User: The target is gamma-glutamylcyclotransferase from Maritalea.

Target sequence: MSTYFYFAYGSNLLNERLQNRCPTARPVANAFAPGYGVNFGKIGHDDHGGSGKGTIFKSDNANERVYGVVYEMHLEEASILDRIEGIHLTLPTTYIRDANFLVHTDAGDQFQTVTYIAEPDQTPPKPYQWYWALCLSGAIQNDLPKAHQEHLASFEHMPDPDPQRPGKLEAEMLLKKAGFDYLLGPEAA

Starting nanobody, numbered sequentially: QVQLVESGGGLVQAGGSLRLSCAASGFTFSNRIMYWYRQAPGKEREWVAAISMSGSSARYADSVKGRFTISRDNAKNTVYLQMNSLKPEDTAVYYCNVRKATRRGGGKQYWGQGTQVTVSA

Computed backbone of the complex, before any changes:
């Protein structure tokens, strides 16, 4: 079966989240892109409502790195991942797929990856707490560098104004399954 | 400082073609998503197309799908919009656009001065 590499840096860092929709996904390496950073500067759509979502950007600081996980994916699931990332939407704020995103391991290996990048066109909203928790839990689960975990943890987040949003309910179930529901603690207001 | 300079606009009859160019400077072009927008008289500026950093994928507004093609040449720091099968409804000032995000989120948009495209019936 033909495969490709996907670089996850946001909510798909939590293995259970990605594998729930793309069961062939297998984490193969922790990796980073030098000269890039990560923030929650993308506006969410569909099941994410108006939450800030993760995206990467070229940093003015050449020493900055975005860390993430390289997944090996079966090609038959590429369209599923594209739909999860909203490629079917025709809005300027949706992610764009890039098939030539180069990432590196600490051991010096390189992966040519597919990833999904969006740049904001205005002041982004805060991430919803459940979305932020997916990203942080994935960083913890995969042992990404402590400074990177602290960077993600430092972002302000807000409660989802829709307590019955399907994306929120799914995220909470996955966080509980993976043992990270403590990130949703008493700060839910 | 970021500069974007559009060119290639003009007057063309319906059914005709034009190719717009946008020369970019003042930033690392090859690691930015590039956008085309347009603004018709009395209308809000609307998105037309976007192209990934490497040029490996492109997105289009429904109104232009199949007629317009965005491309880029990272060696020349230039993004293009090939416009075919032009319609009077495509009459607008066309702008290229780039965004620069920051570590804390958000960012700035940068625009060129635009190039006029006029499609006569």
């Amino acid at each position: 079966m033909s495969t490709y590499f996907y670089f996850a840096y946001g909510s798909n860092l939590l293995n259970e989240r990605l594998q729930n929709r793309c069961p062939t996904a297998r984490p193969v390496a922790n990796a980073f892109a030098p000269g890039y950073g990560v923030n929650f500067g993308k506006i969410g759509h569909d099941d994410h409502g108006g939450s800030g979502k993760g995206t990467i950007f070229k940093s003015d600081n050449a020493n900055e790195r975005v860390y993430g996980v390289v997944y090996e994916m079966h090609l038959e699931e590429a369209s599923i991942l594209d739909r999860i990332e909203g490629i079917h939407l025709t809005l300027p704020t949706t992610y764009i797929r890039d098939a030539n995103f180069l990432v590196h391991t600490d051991a010096g290996d390189q992966f040519q990856t597919v990833t999904y990048i969006a740049e904001p066109d205005q002041t982004p909203p805060k991430p919803y707490q459940w979305y932020w928790a997916l990203c942080l839990s994935g960083a913890i689960q995969n042992d990404l560098p402590k400074a990177h975990q602290e960077h993600l943890a430092s972002f302000e987040h807000m409660p989802d104004p829709d307590p019955q949003r399907p994306g929120k309910l799914e995220a909470e179930m996955l966080l509980k399954k993976a043992g990270f529901d403590y990130l949703l603690g008493p700060e839910a207001a | 400082q970021v500069q974007l300079v559009e060119s290639g606009g003009g007057l063309v009859q319906a059914g005709g073609s034009l190719r717009l160019s946008c020369a970019a400077s003042g930033f690392t072009f090859s690691n930015r998503i590039m956008y085309w927008y347009r603004q018709a008289p009395g209308k809000e500026r609307e998105w037309v197309a976007a192209i990934s950093m490497s040029g490996s994928s492109a997105r289009y507004a429904d109104s232009v799908k199949g007629r317009f093609t965005i491309s880029r040449d990272n060696a020349k720091n230039t993004v293009y919009l090939q416009m075919n099968s032009l319609k009077p409804e495509d009459t607008a000032v066309y702008y290229c656009n780039v965004r620069k995000a920051t570590r804390r989120g958000g960012g700035k948009q940068y625009w060129g001065q635009g190039t006029q495209v006029t499609v006569s019936a």

Reply: All structures and changes in binding here are computed predictions, not measurements.

User: What would you expect Gly107Ser to do to binding strength?

Reply: Probably weaken it. Gly107, in the nanobody's CDR3, has no stable target contact, and the serine mutant cannot be placed reliably on the target. No lost contact explains this, though the loop may need glycine's flexibility in this sequence.

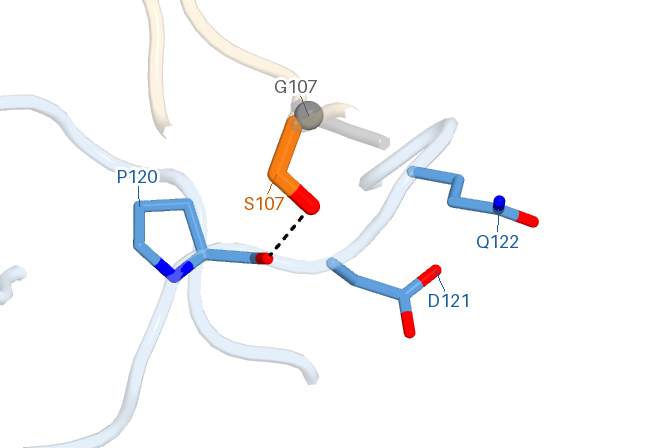
Gly107Ser beside target Pro120, Asp121 and Gln122, with old side chains gray, new ones orange and target residues blue. Dashes in these pictures mark polar contacts in a single prediction; only those that persist from model to model count as bonds in the text.

User: Is Ile33Leu/Gly107Asn predicted to bind more tightly or loosely than the baseline, still the starting design?

Reply: Much more loosely, with no dependable bound structure. Ile33 in CDR1 rests on the target's strand residues Ile96 and Ile117. Leucine branches differently and may fit that greasy patch poorly, but the asparagine could also be responsible.

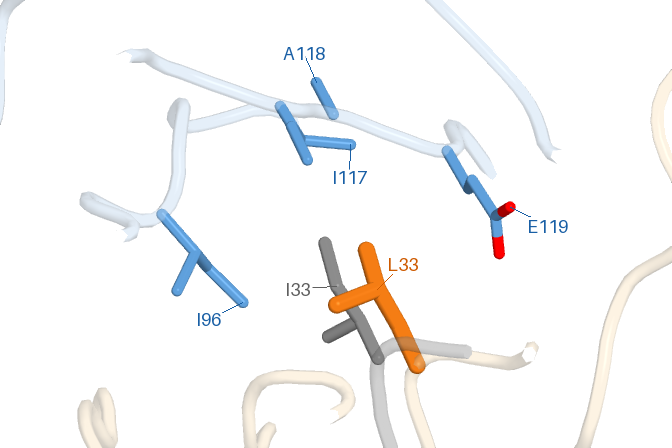
Ile33Leu with target Ile96, Ile117 and Glu119.

User: Would Ser54Asp/Ala101Arg be a predicted upgrade?

Reply: No, a large downgrade, and its placement is uncertain. Ser54 in CDR2 hydrogen-bonds to target Asp98 and Asn100, where an aspartate risks repulsion. Ala101 in CDR3 sits against target Phe57 and Pro120, perhaps with too little room for arginine.

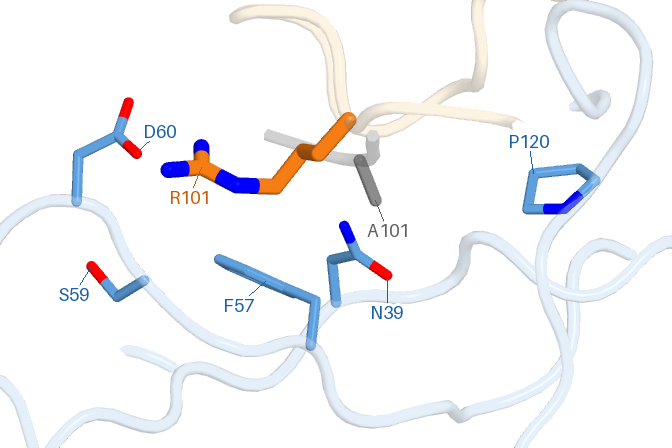
Ala101Arg with target Asn39, Phe57 and Pro120.

User: What should Gly105His/Gly106Val do to binding?

Reply: Probably nothing. Both CDR3 glycines only graze the target. His105 brushes target Asn39 and Val106 settles against target Pro124, but the nanobody's Ala101 leaves Pro120, so gain and loss may cancel. The baseline stays.

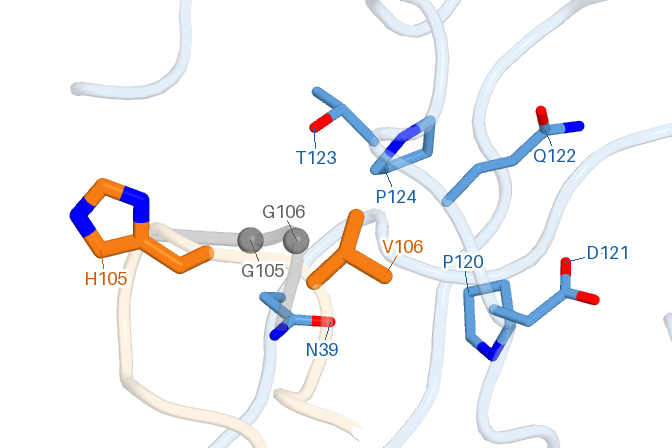
Gly105His/Gly106Val with target Asn39, Pro120 and Pro124.

User: Does Asn31Asp/Met53Arg/Ala101Gly come out tighter or looser in the predictions?

Reply: Tighter, and it becomes the baseline. Asp31 in CDR1 adds a salt bridge to the existing contact with target Lys58. In CDR2, Met53 lies on target Ile117 and bonds to Asp98 through its backbone. Arg53 instead forms a salt bridge with Asp98, hydrogen-bonds to Tyr36 and leans on Phe101, while the nanobody's Ser52 and Ser54 let go of Asp98.

Gly101 largely withdraws from target Phe57 and Pro120, and the backbones of Gly106 and Gly107 gain hydrogen bonds to target Asn39 and Asp121. Better charge pairing and a resettled CDR3 may both help, but neither is isolated.

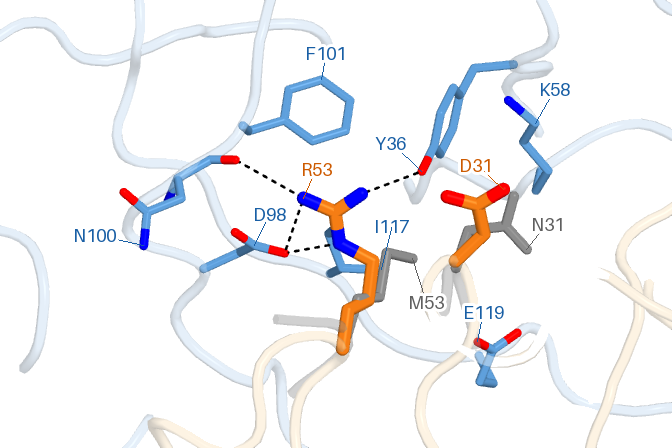
Met53Arg and Asn31Asp with target Tyr36, Lys58, Asp98 and Phe101.

User: Suppose someone swaps in Tyr35Asp/Arg59Gly/Gly107Leu. Is that an expected upgrade?

Reply: No, a steep downgrade, without a trustworthy complex. Tyr35 in CDR1 lies against target Glu119 and bonds to its backbone, so aspartate would bring acid near acid. Arg59 in CDR2 bonds to the backbone of target Ile87, Leu89 and Tyr95, a reach glycine lacks. Leucine could also disturb Gly107's bond to target Asp121.

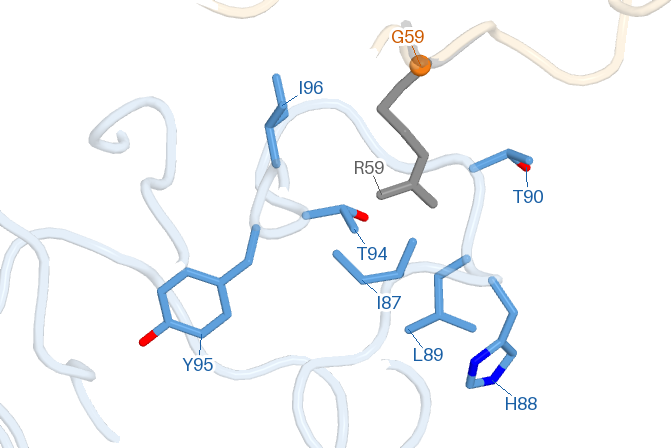
Arg59Gly with target Ile87, Leu89, Tyr95 and Ile96.

User: How would you expect Ile33Tyr/Gly101Ala to affect binding?

Reply: Probably weaken it greatly. Tyr33 still covers target Ile96 and Ile117 but loses isoleucine's packing and backbone bond with Glu119. Ala101 touches target Phe57 again, and Arg103 and Arg104 in CDR3 gain bonds to target His151 and Ser154. However, the bonds from Gly106 and Gly107 vanish. They arrived with Gly101, suggesting that glycine permits that loop shape, though Tyr33 may share the blame.

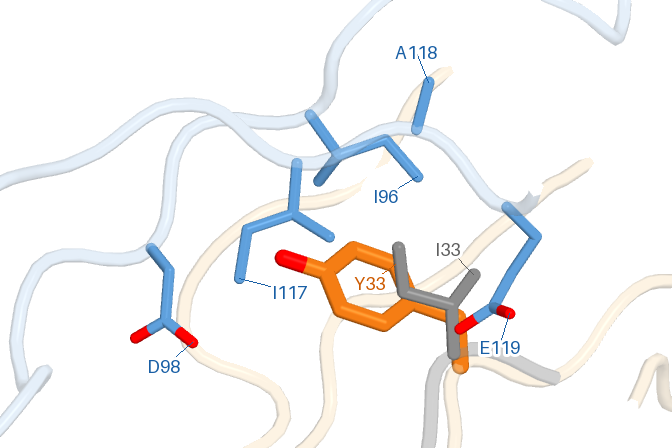
Ile33Tyr with target Ile96, Ile117 and Glu119.

User: Is Ser52Asp/Arg53Glu/Arg104Lys modelled as tighter or looser than the baseline?

Reply: Far looser, with no convincing way to dock. Ser52 and Arg104 hardly meet the target, whereas Arg53 pairs with its Asp98. Reversing that charge and adding an acid next door plausibly makes CDR2 repel this strand.

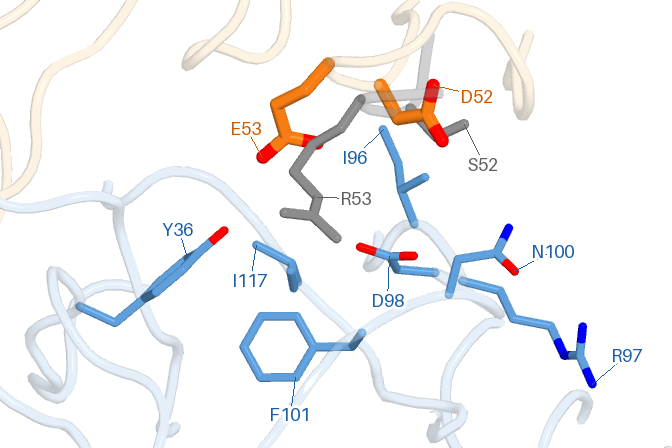
Arg53Glu and Ser52Asp with target Tyr36, Asp98 and Phe101.

User: Would Asp31Lys count as a predicted upgrade?

Reply: No, more of a wash, so Asp31 stays. Lysine still touches target Lys58 but cannot form the salt bridge, and framework Asp62 slips off target Thr90. With even a charge reversal tolerated, that bridge seems to contribute little.

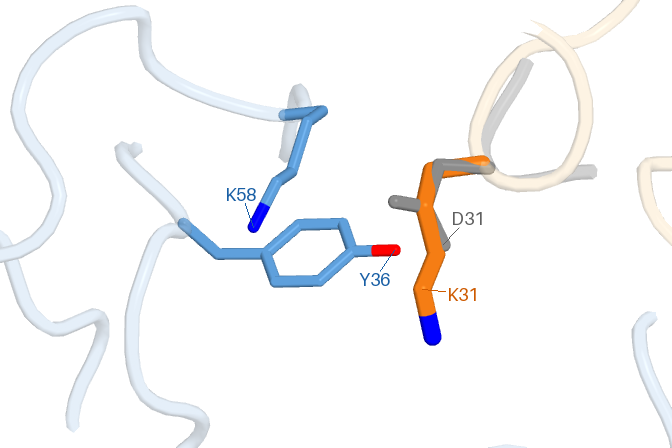
Asp31Lys with target Tyr36 and Lys58.

User: What would you expect from Arg32Asp/Ser52Ala?

Reply: Probably weaker binding. Arg32 in CDR1 rests on target Lys58 and bonds to its backbone. Aspartate gives that up and sits near the like-charged target Glu119. The nanobody's Lys100 also loses its salt bridge to target Asp60, although Arg103 gains a bond to His151. Position 52 stays marginal, making Asp32 the likelier cause.

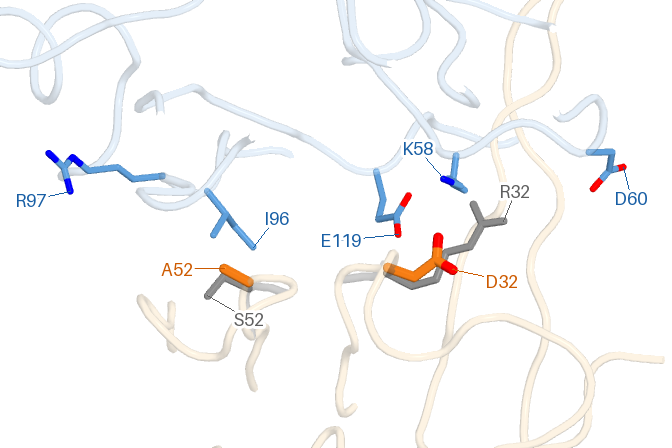
Arg32Asp/Ser52Ala with target Lys58, Asp60, Ile96 and Glu119.

User: On the current baseline, is Gly107Ser predicted to be tighter or looser?

Reply: Tighter, and it is carried forward. Gly107 has just its backbone bond to target Asp121. Serine keeps it, adds a backbone bond to Gln122, packs against Pro120 and hydrogen-bonds through its hydroxyl to the backbone of all these loop residues. The same substitution hurt the starting design, so the intervening changes, perhaps Gly101 especially, seem to position CDR3 where the hydroxyl finds partners.

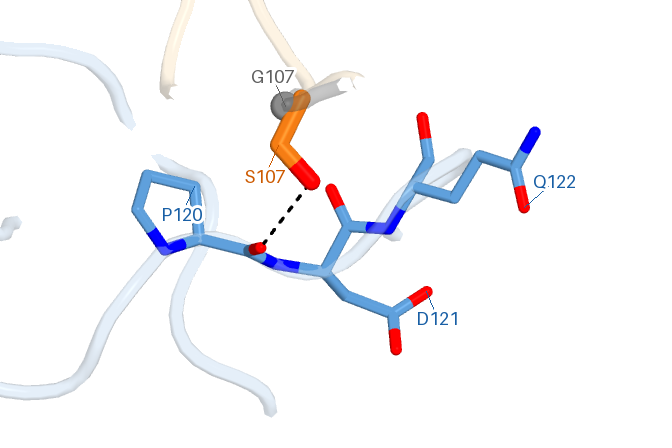
Gly107Ser with target Pro120, Asp121 and Gln122.

User: If Tyr35Glu/Ala50Pro goes in, do the predictions show an upgrade?

Reply: No, a downgrade. Glu35 retains none of tyrosine's hold on target Glu119, and Arg99 in CDR3 loses its bond to that residue's backbone too. Pro50 in CDR2 meets target Ile96 more fully than alanine does, which apparently cannot compensate.

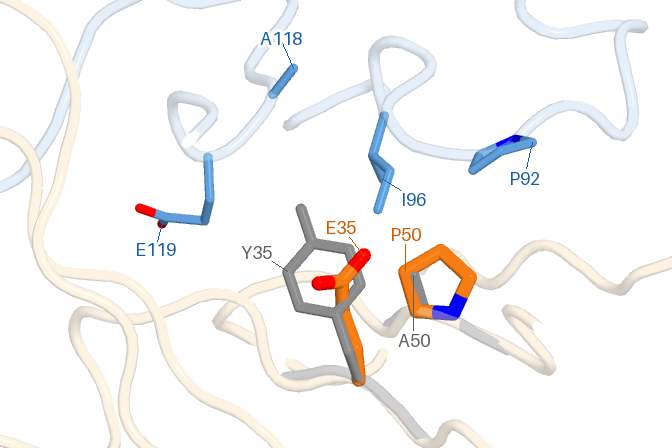
Tyr35Glu/Ala50Pro with target Ile96 and Glu119.

User: What is Asp31Glu/Ser52Asp/Ser107Asn likely to do to binding?

Reply: Probably weaken it. Glu31 touches target Lys58 without a salt bridge, and Asp52 reaches target Ile96 but lies near the negative Asp98. Asn107 keeps only a bond to target Pro120's backbone, perhaps being too large for serine's niche. The nanobody's Tyr37 and Arg99 gain contacts with target Asp121, but Ile33 and Tyr35 lose packing on Glu119.

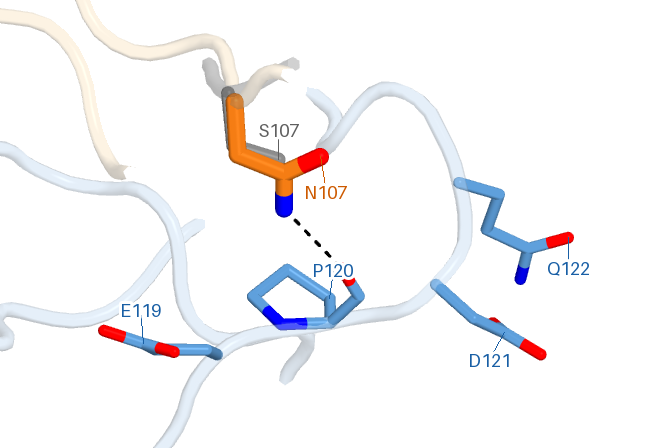
Ser107Asn with target Pro120, Asp121 and Gln122.

User: Should the Ser56Asp/Thr102Ser mutant bind more tightly or loosely?

Reply: More tightly, by prediction, making it the new baseline. Ser56 in CDR2 has no lasting contact, and aspartate merely skims target Asn100. Ser102 in CDR3 keeps threonine's backbone bond to target Asn39. The contacts do not explain the gain.

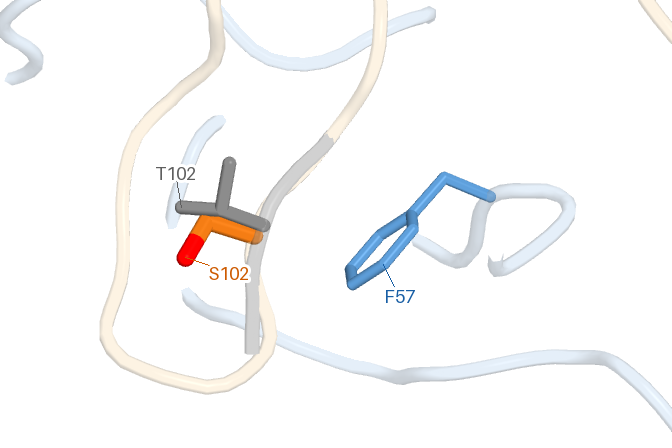
Thr102Ser beside target Phe57.

User: Is Asp31Tyr/Arg32Tyr/Gly101Val an expected upgrade?

Reply: No, a major downgrade, and no reliable complex emerges. Tyrosines cannot make the salt bridges that Asp31 and Arg32 now form with target Lys58 and Asp60, and valine may crowd CDR3 near target Phe57 and Pro120. Since position 31 tolerates lysine, the other substitutions are the stronger suspects.

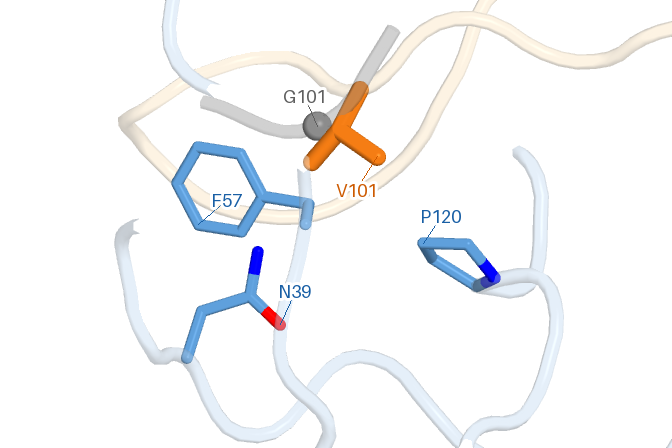
Gly101Val with target Asn39, Phe57 and Pro120.

User: What would you predict for Arg53Met/Arg99Lys?

Reply: Much weaker binding. Met53 still lies on target Phe101 but cannot replace arginine's links to Tyr36 and Asp98. Lys99 touches target Glu119 without arginine's bond to its backbone, and the salt bridges from Asp31 and Arg32 disappear. Both arginines may supply more than packing, though their effects are not separated.

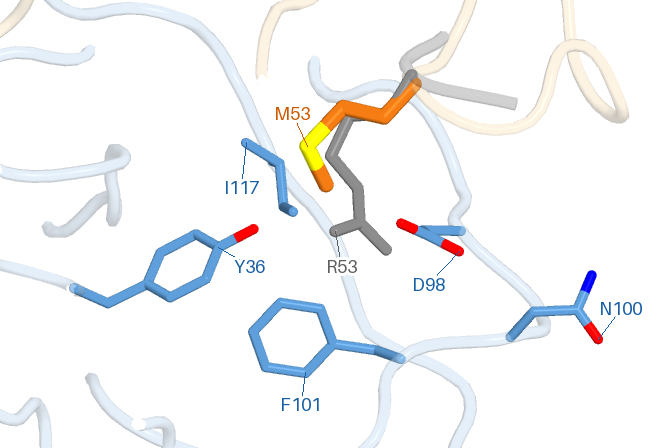
Arg53Met with target Tyr36, Asp98 and Phe101.

User: Which design is best overall, and what does this target want?

Reply: The best carries Asn31Asp/Met53Arg/Ser56Asp/Ala101Gly/Thr102Ser/Gly107Ser. It is predicted to bind far better than the start, with a confidently modelled interface.

Its sequence: QVQLVESGGGLVQAGGSLRLSCAASGFTFSDRIMYWYRQAPGKEREWVAAISRSGDSARYADSVKGRFTISRDNAKNTVYLQMNSLKPEDTAVYYCNVRKGSRRGGSKQYWGQGTQVTVSA

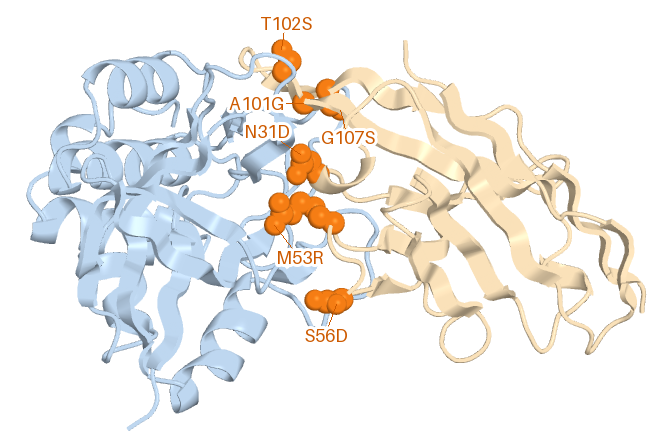
The final complex, with the target pale blue, the nanobody pale orange and side chains that differ from the start as orange spheres.

The predictions favor a hydrophobic center, with Ile33 on target Ile96 and Ile117, Tyr35 against Glu119, and framework Trp47 on the loop from Thr90 to Pro92. Around it, they favor long, positive side chains. Arg53 pairs with target Asp98, Arg32 and Lys100 with Asp60, and Arg103 with Glu64, while Arg59 and Arg99 bond to the target's backbone.

In CDR3, they favor glycine at 101 and, in that setting, a small hydroxyl at 107 against target Pro120 through Gln122, with the backbone at 102 and 106 holding target Asn39. Positions 31, 105 and 106 tolerate some change.

They disfavor acids at 32, 35 and 52 through 54, near target Glu119 and Asp98, along with replacing Ile33, stripping Arg59, or adding bulk at 101 or 107. Those warnings come from combined substitutions, so each is an inference.